Fitting a nanobody to a VbhA antitoxin domain

A largely helical surface is an awkward thing to grip. Most of its backbone is already hydrogen-bonded, and when charged, polar and greasy side chains lie within a few turns of one another, a binder has to bury the greasy ones without stranding the rest. That was the problem posed by this site on an antitoxin VbhA domain-containing protein from Rothia.

The target sequence, possibly one domain of the protein: MAEYFDLPERYPELFAQLNDKQKRGITQTLASAWLEGYTHSREEVAQLIDLELGRITFEEYKQKTLDRIASRRNLEESE

The starting nanobody (VHH), 114 residues long: DVQLQESGGGLVQAGGSLRLSCAASGSILDFLIVGWWRQAPGKEREFVARILSEGLTFLADSVKGRFTISIDSAENTLALQMNRLKPEDTAVYYCFAFDRRKYWGQGTQVTVSS

Structure prediction before any mutation:
């Protein structure tokens, strides 16, 4: 199969919360990272959408991202 | 169905400038992301610059401050202005477009001599 960006189709319930402008903006943010080799997890997509919808502040979003990075690094280093 | 054609490559002395253009068979503004990648001999294709559909631009660290990416909607072209060129900028430069899949041009050679 051709390489294909499918996060909006993978998480339709998350994207259903967004209007068309918001869908385009979120999609291009996720696609930009995907083009650099990073595919967002469901949790990461949900948190970015929560930020877009104003459910969390940018500070809260940043902290959740930092906590997730630290947790993964600690697990890898404990081995 | 999507056709991308680069132009403007060539030989230039270090410190010089080139402007690359990319023509698309469809409207370039219909793509979600457009941009430029390059590939030097013996190396993997690497990111140079991209524009998102809402106008936000990204450039690789190695070209920030020297390269500028733009869209001319009236001419339906994507451009890369390359200033203060260095020998390490020597590569084949590929026009790139994305909507849900990747589309590549055929490439244009840029050679920077010292």
């Amino acid at each position: 199969m051709a390489e294909y960006f499918d996060l909006p189709e993978r998480y339709p319930e998350l994207f259903a919360q967004l209007n068309d402008k918001q869908k385009r903006g979120i999609t291009q943010t996720l696609a930009s990272a995907w083009l650099e080799g990073y595919t967002h997890s469901r949790e990461e997509v949900a948190q970015l959408i929560d930020l877009e919808l104003g459910r969390i502040t940018f500070e809260e979003y940043k902290q959740k991202t930092l906590d997730r990075i630290a947790s993964r690094r600690n697990l890898e280093e404990s081995e | 169905d999507v056709q991308l054609q680069e132009s403007g490559g060539g030989l230039v002395q270090a410190g010089g400038s080139l402007r690359l253009s990319c023509a698309a068979s469809g409207s370039i503004l219909d793509f979600l992301i457009v941009g430029w990648w390059r590939q030097a001999p013996g190396k993997e294709r690497e990111f140079v610059a991209r524009i998102l559909s809402e106008g936000l631009t990204f450039l690789a660290d190695s070209v920030k401050g020297r390269f500028t990416i733009s869209i001319d909607s009236a001419e339906n072209t994507l451009a890369l202005q390359m200033n203060r060129l260095k020998p390490e900028d020597t590569a084949v430069y590929y026009c790139f477009a994305f909507d849900r899949r990747k589309y590549w041009g055929q490439g244009t050679q840029v050679t920077v001599s010292s």

All structures here were models, and the effects on binding were predicted from those modelled interfaces, not measured. Residues are numbered sequentially along each chain, not by an antibody convention. A script chose the changes, always in the nanobody, and applied them to the parent sequence, meaning the best design up to that point. The starting nanobody had no reliably modelled position on the target.

The first design combined L52I and S53P in CDR2 with F96Y in CDR3, none of the old residues having a contact that could be assigned. Predicted affinity was essentially unchanged. The nanobody still found no definite place to sit, and the parent sequence was kept.

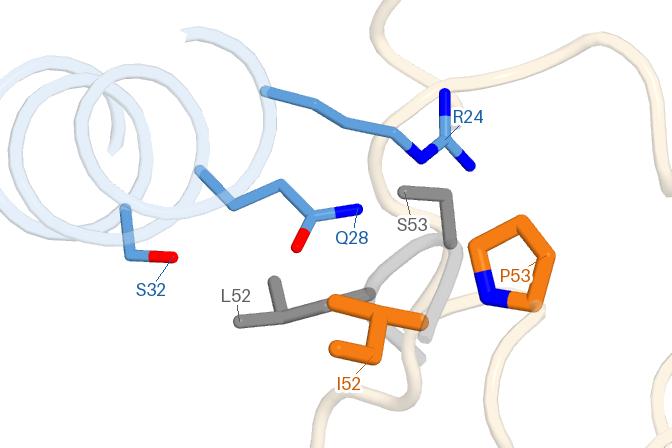
S53P and L52I with target Arg24, Gln28 and Ser32, with old side chains in gray, new ones in orange and target residues in blue. Dashes in these pictures mark polar contacts in a single prediction; the text counts only contacts that most of the models share.

The second design paired S53N in CDR2 with R100K in CDR3, again at positions without known partners. The calculation had no real preference between it and the parent sequence. The binding mode remained unresolved, and neither change was retained.

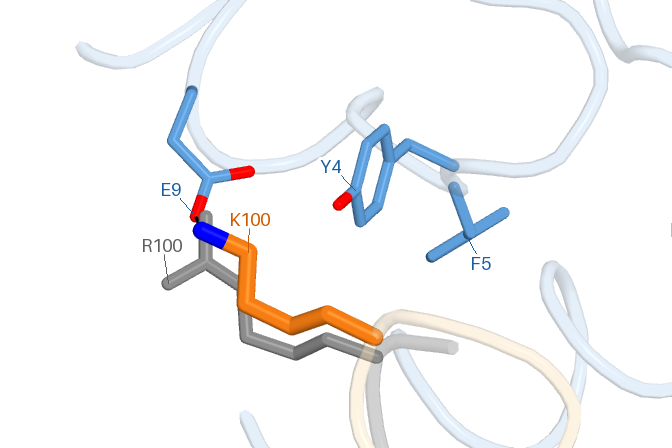
R100K with target Tyr4, Phe5 and Glu9.

The third design made L52G in CDR2 and F98L and R100K in CDR3, replacing residues that likewise had no defined contacts. Predicted affinity increased, and this became the parent sequence. An interface could now be read. Leu98 lay against target Trp34 and Leu35, while Lys100 formed a salt bridge with target Glu9 and a main-chain hydrogen bond with the backbone of target Phe5. Gly52 only grazed target Gln28. Since R100K had not sufficed in the previous design, the smaller residues at 52 or 98 may have let the loops settle, though their effects were not separated.

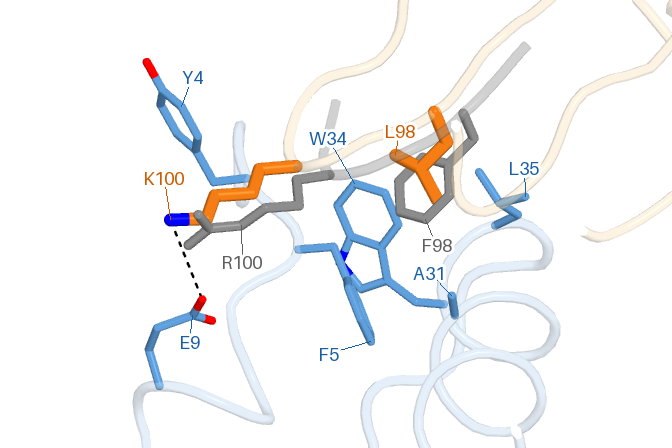
R100K and F98L with target Tyr4, Phe5, Glu9, Ala31, Trp34 and Leu35.

Next came E54S, L98V and K102L. In CDR2, Glu54 had been paired with target Arg24; in CDR3, Leu98 had covered target Trp34 and Leu35, and Lys102 had rested on the same tryptophan. The calculation strongly disfavored this design, and the complex lost its defined orientation. Serine cannot supply a salt bridge and valine has less reach than leucine, so two separate anchors may have weakened at once.

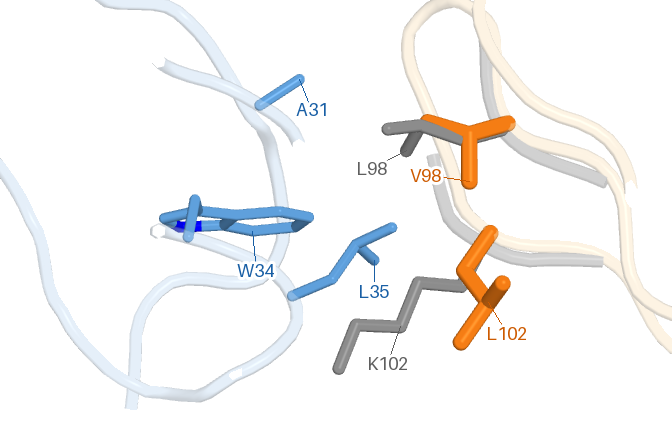
K102L and L98V, laid onto the earlier design's pose, with target Ala31, Trp34 and Leu35.

The fifth design carried I33S, F96M and K102M. Ile33 of CDR1 had touched target Ala31 and Leu35, Phe96 had met that leucine too, and Lys102 had lain on target Trp34. Predicted affinity fell sharply, with no dependable placement left. All three changes bordered one hydrophobic patch, and a plausible reading is that a small polar serine and flexible methionines covered it poorly.

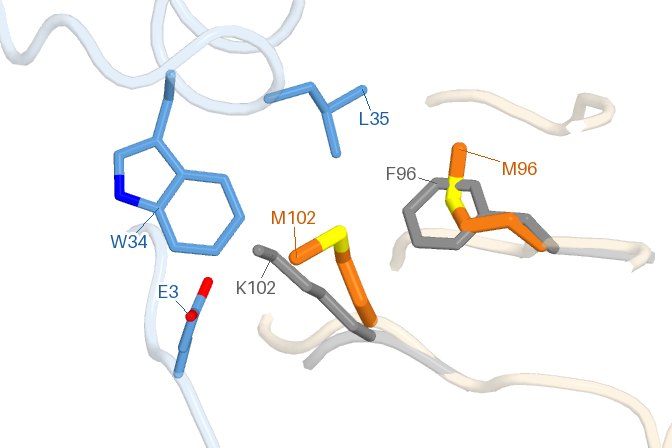
K102M and F96M with target Glu3, Trp34 and Leu35.

R50K and R101N were tried together. Arg50 in CDR2 had hydrogen-bonded to target Ser32 and formed a salt bridge with target Glu36, while Arg101 in CDR3 had packed against target Tyr4. This pair was disfavored by the calculation. Lys50 kept both polar interactions, and nanobody Ile33 gained contact with target Ser32, but Asn101 hardly reached the tyrosine. The visible loss was thus a long side chain lying against an aromatic ring, although a cost from the lysine could not be excluded.

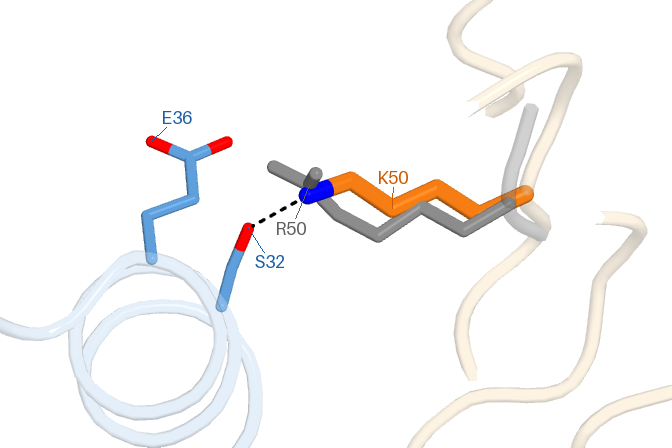
R50K with target Ser32 and Glu36.

The seventh design introduced L32V, S53N and L56R. Leu32 in CDR1 had touched target Phe5, Thr27, Gln28 and Ala31, with a backbone hydrogen bond to Gln28. In CDR2, Ser53 had brushed that glutamine and Leu56 had no consistent partner. Predicted affinity rose, and all three changes entered the parent sequence. Arg56 hydrogen-bonded to target Thr29 and the backbone of target Gly25, Val32 retained only target Thr27, and Asn53 just reached target Arg24. Nanobody Ile33 and Glu54 gained packing on target Gln28, though Glu54 lost its salt bridge to target Arg24. The new hydrogen bonds may have helped, but so mixed an exchange did not identify the cause.

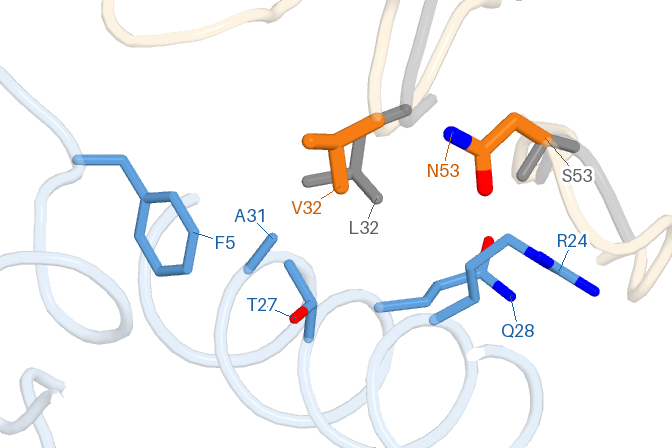
L32V and S53N with target Phe5, Arg24, Thr27, Gln28 and Ala31.

The eighth design stayed within CDR2, with R56L and F58T. Arg56 had held those hydrogen bonds to target Gly25 and Thr29, and Phe58 had only skimmed target Gln28 and Ser32. The calculation strongly favored the result, which took over as the parent sequence. The restored Leu56 packed on target Gln28 and hydrogen-bonded to it through the main chain, while Thr58 made only slight contact with target Ser32. Nanobody Val32 now reached target Gln28 as well, and Arg50 added packing on target Glu36 and a hydrogen bond to the backbone of target Ser32. The hydrogen bonds of Arg56 were evidently dispensable. Leucine at 56 had lacked a steady partner earlier, so removing the bulky ring at 58, perhaps with help from Val32 and Asn53, may have let CDR2 seat more closely.

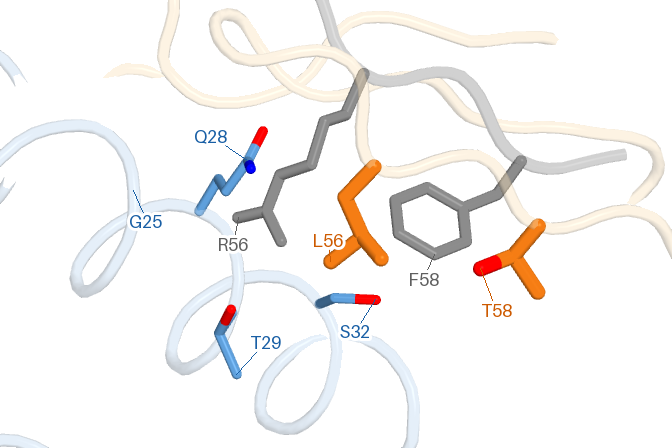
R56L and F58T with target Gly25, Gln28, Thr29 and Ser32.

G55F, D99K and K102Q followed. The backbone of Gly55 in CDR2 had hydrogen-bonded to target Gln28, Asp99 had been at the fringe of target Phe5, and Lys102 had leaned on target Trp34. A large decrease in predicted affinity resulted. Phe55 found no lasting partner, nanobody Asn53 lost its hold on target Arg24 and Gln28, and Glu54 lost a salt bridge to target Lys21. Lys99 remained marginal, Gln102 touched target Trp34 and Leu35, and Val32 gained a backbone hydrogen bond to target Gln28. The losses clustered in CDR2, suggesting that its turn needed the conformational freedom of glycine.

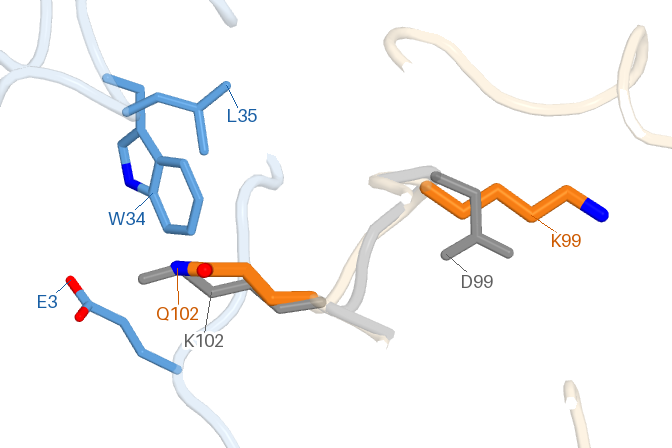
K102Q and D99K with target Glu3, Trp34 and Leu35.

The tenth design joined R50K with G52F. Arg50 had engaged target Glu36 and both the side chain and backbone of target Ser32, whereas Gly52 had scarcely met target Gln28. It was heavily disfavored by the calculation. Lys50 kept only a hydrogen bond to the serine. Phe52 packed on target Gln28, but Asn53 traded its backbone bond to that residue for a side-chain one and left target Arg24, and Glu54 parted from target Lys21. Because lysine had preserved the salt bridge in the sixth design, the ring at 52 may have been pushing the loop out of register.

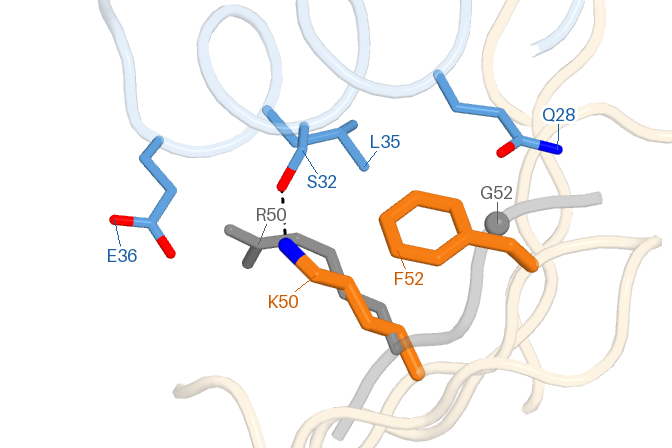
R50K and G52F with target Gln28, Ser32, Leu35 and Glu36.

The eleventh design comprised G52Y, K100I and K102Y. Gly52 had sat at the edge of target Gln28, Lys100 had bonded to the backbone of target Phe5 and lain along target Glu9, and Lys102 had contacted target Trp34. Predicted affinity dropped steeply, and no clear binding mode survived. Bulk at 52 was again a suspect, as was the loss of positive charge beside the target glutamate.

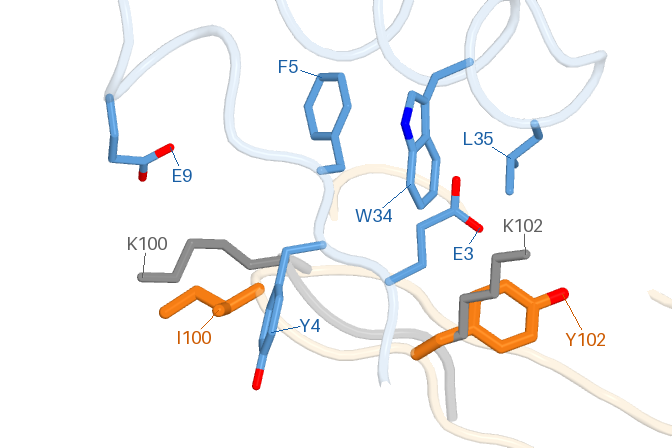
K100I and K102Y, laid onto the earlier design's pose, with target Glu3, Tyr4, Phe5, Glu9, Trp34 and Leu35.

L56H and L98V then replaced two leucines. Leu56 had packed on and backbone-bonded to target Gln28, and Leu98 had spanned target Phe5, Trp34 and Leu35. The calculation came out strongly against the pair and could not place the nanobody with any certainty. As in the fourth design, valine may have been too short for the aromatic patch, but the more polar histidine could have contributed.

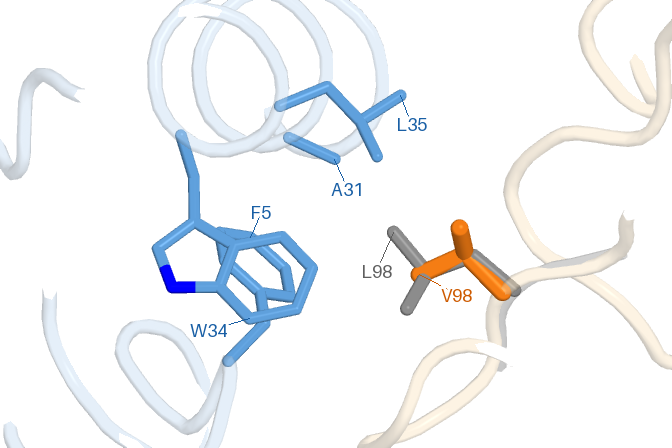
L98V with target Phe5, Ala31, Trp34 and Leu35.

In the thirteenth design, L56S and K102D exchanged residues that had rested on target Gln28 and Trp34, respectively. Predicted affinity was much lower, and the docking became indeterminate. Both replacements were short and polar, so they probably withdrew the hydrocarbon surface that had covered those target side chains.

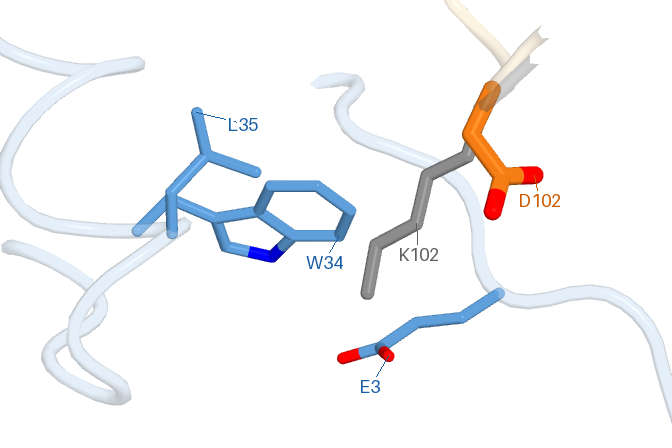
K102D, laid onto the earlier design's pose, with target Glu3, Trp34 and Leu35.

The fourteenth design made V32L, N53S and E54S. Val32 had touched target Thr27 and Gln28. Asn53 had packed on target Arg24, Glu54 had contacted target Gly25 and formed salt bridges with target Lys21 and Arg24, and both had bonded to target Gln28 through their backbones. These changes were strongly disfavored by the calculation. Leu32 regained target Phe5 and Ala31, and Ser54 hydrogen-bonded to target Gln28, but the salt bridges were gone and Ser53 made only glancing contacts. Nanobody Gly55 lost its backbone bond, and Arg50 part of its grip. The extra CDR1 packing apparently could not pay for a loosened CDR2.

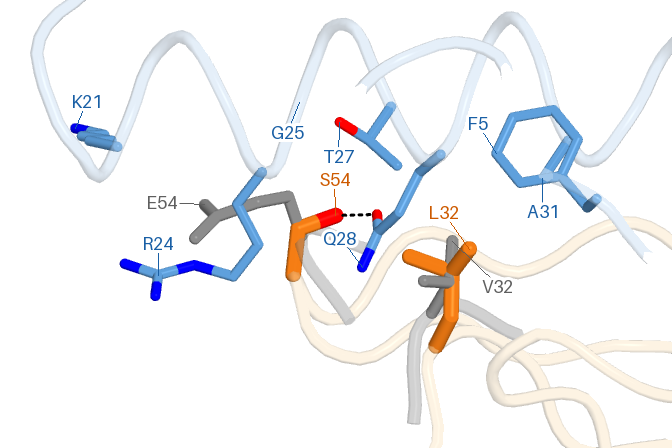
V32L and E54S with target Phe5, Lys21, Arg24, Gly25, Thr27, Gln28 and Ala31.

Next were N53T, L98W and R101F. Asn53 had engaged target Arg24 and Gln28, Leu98 had nestled among target Phe5, Trp34 and Leu35, and Arg101 had flanked target Tyr4. Predicted affinity decreased greatly, leaving no trustworthy arrangement to inspect. Tryptophan may have overfilled the space at 98, which would fit the unplaced phenylalanine-bearing designs at the start, but the other changes clouded that inference.

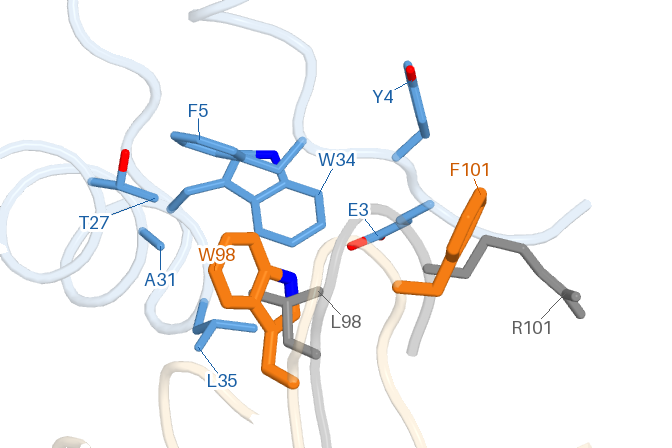
L98W and R101F with target Glu3, Tyr4, Phe5, Thr27, Ala31, Trp34 and Leu35.

The sixteenth design brought together R50Y, D99T and K102M. Arg50 had tied target Ser32 to target Glu36, Asp99 had lightly touched target Phe5, and Lys102 had packed against target Trp34. The calculation disfavored it by a wide margin and gave no settled complex. Tyrosine cannot offer the charge of a guanidinium group, making position 50 a likely source of the loss, though not an isolated one.

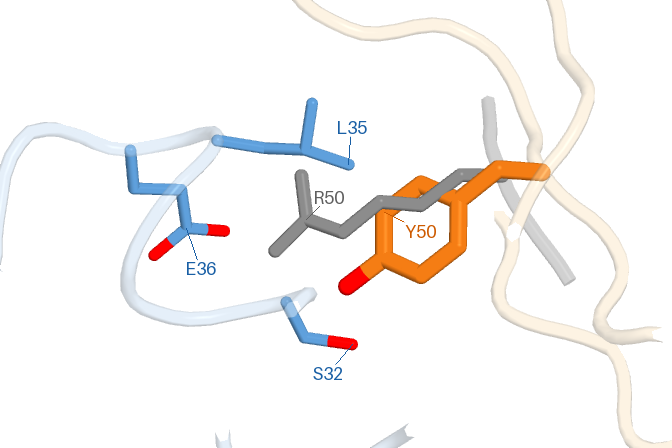
R50Y with target Ser32, Leu35 and Glu36.

L56I, D99K and K100Y made up the seventeenth design. Leu56 had lain on target Gln28, Asp99 had barely reached target Phe5, and Lys100 had contacted target Glu9 and the backbone of that phenylalanine. Predicted affinity declined markedly. Ile56 kept its backbone bond to target Gln28 but not the packing, and Lys99 stayed peripheral. Tyr100 kept the main-chain bond while exchanging target Glu9 for Tyr4. Nanobody Arg50 lost its hydrogen bonds to target Ser32 and its packing on target Glu36. Branching nearer the backbone at 56 may have disturbed the seating of CDR2, and the lost charge at 100 may have added to the cost.

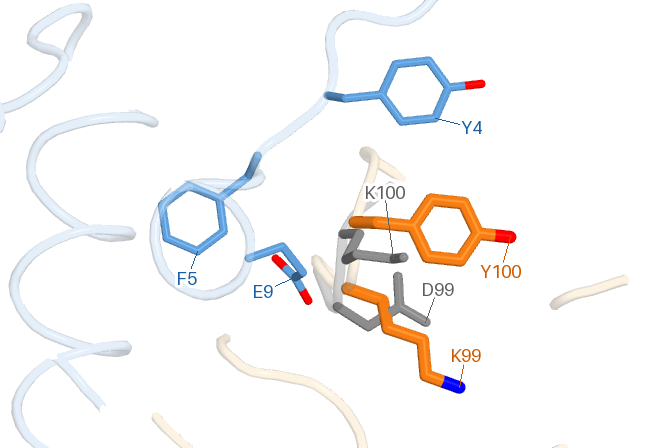
K100Y and D99K with target Tyr4, Phe5 and Glu9.

The eighteenth design combined V32S, R50H and K100Y. Val32 had packed on target Thr27 and Gln28, Arg50 had bound target Ser32 and Glu36, and Lys100 had met target Phe5 and Glu9. This too was strongly disfavored by the calculation. Ser32 of the nanobody only grazed target Thr27, His50 merely brushed target Leu35, and Tyr100 again lay on target Tyr4 with its backbone bond intact. Asn53 lost its bond to target Gln28, and Glu54 its contacts with target Lys21 and Gly25. The shorter residues at 32 and 50 probably left the target helix less well held.

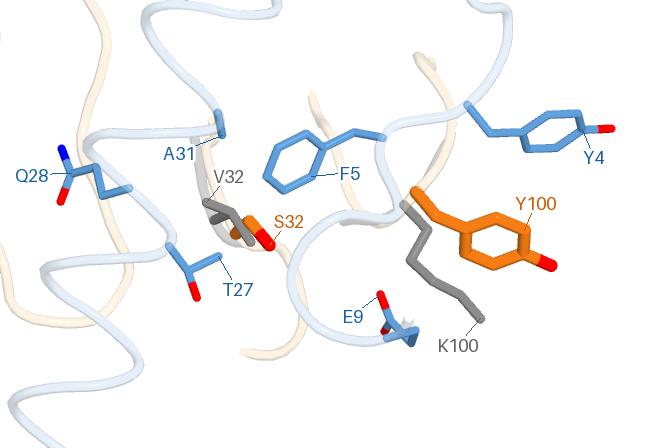
K100Y and V32S with target Tyr4, Phe5, Glu9, Thr27, Gln28 and Ala31.

The eighth design therefore remained the best, with a confidently modelled interface and a predicted affinity far above that of the start. It carried L32V, L52G, S53N, F58T, F98L and R100K.

Its sequence: DVQLQESGGGLVQAGGSLRLSCAASGSILDFVIVGWWRQAPGKEREFVARIGNEGLTTLADSVKGRFTISIDSAENTLALQMNRLKPEDTAVYYCFALDKRKYWGQGTQVTVSS

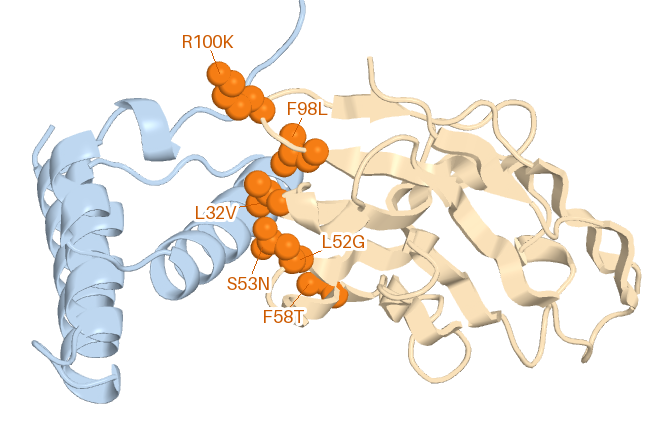
The whole final complex, with the target in pale blue, the nanobody in pale orange and the side chains that differ from the start as orange spheres.

Since changes always came in groups, the preferences at individual positions remain inferences. The predictions favored a CDR2 whose backbone, from Asn53 through Leu56, hydrogen-bonded to target Gln28, with glycines at 52 and 55, leucine at 56 and a small residue at 58. They favored complementary charges on either side: Glu54 facing target Lys21 and Arg24, and Arg50 reaching target Ser32 and Glu36. Val32, Ile33 and Phe96 supplied nonpolar cover along the target helix, with a medium-sized Leu98 among target Phe5, Trp34 and Leu35. Long basic side chains completed the interface, Lys100 beside target Glu9 and backbone-bonded to target Phe5, Arg101 on target Tyr4, and Lys102 on target Trp34. The calculations argued against rings at 52 and 55, a shorter or bulkier residue at 98, short polar replacements at the packing positions, and giving up either Arg50 or Glu54, even when the new design picked up contacts elsewhere.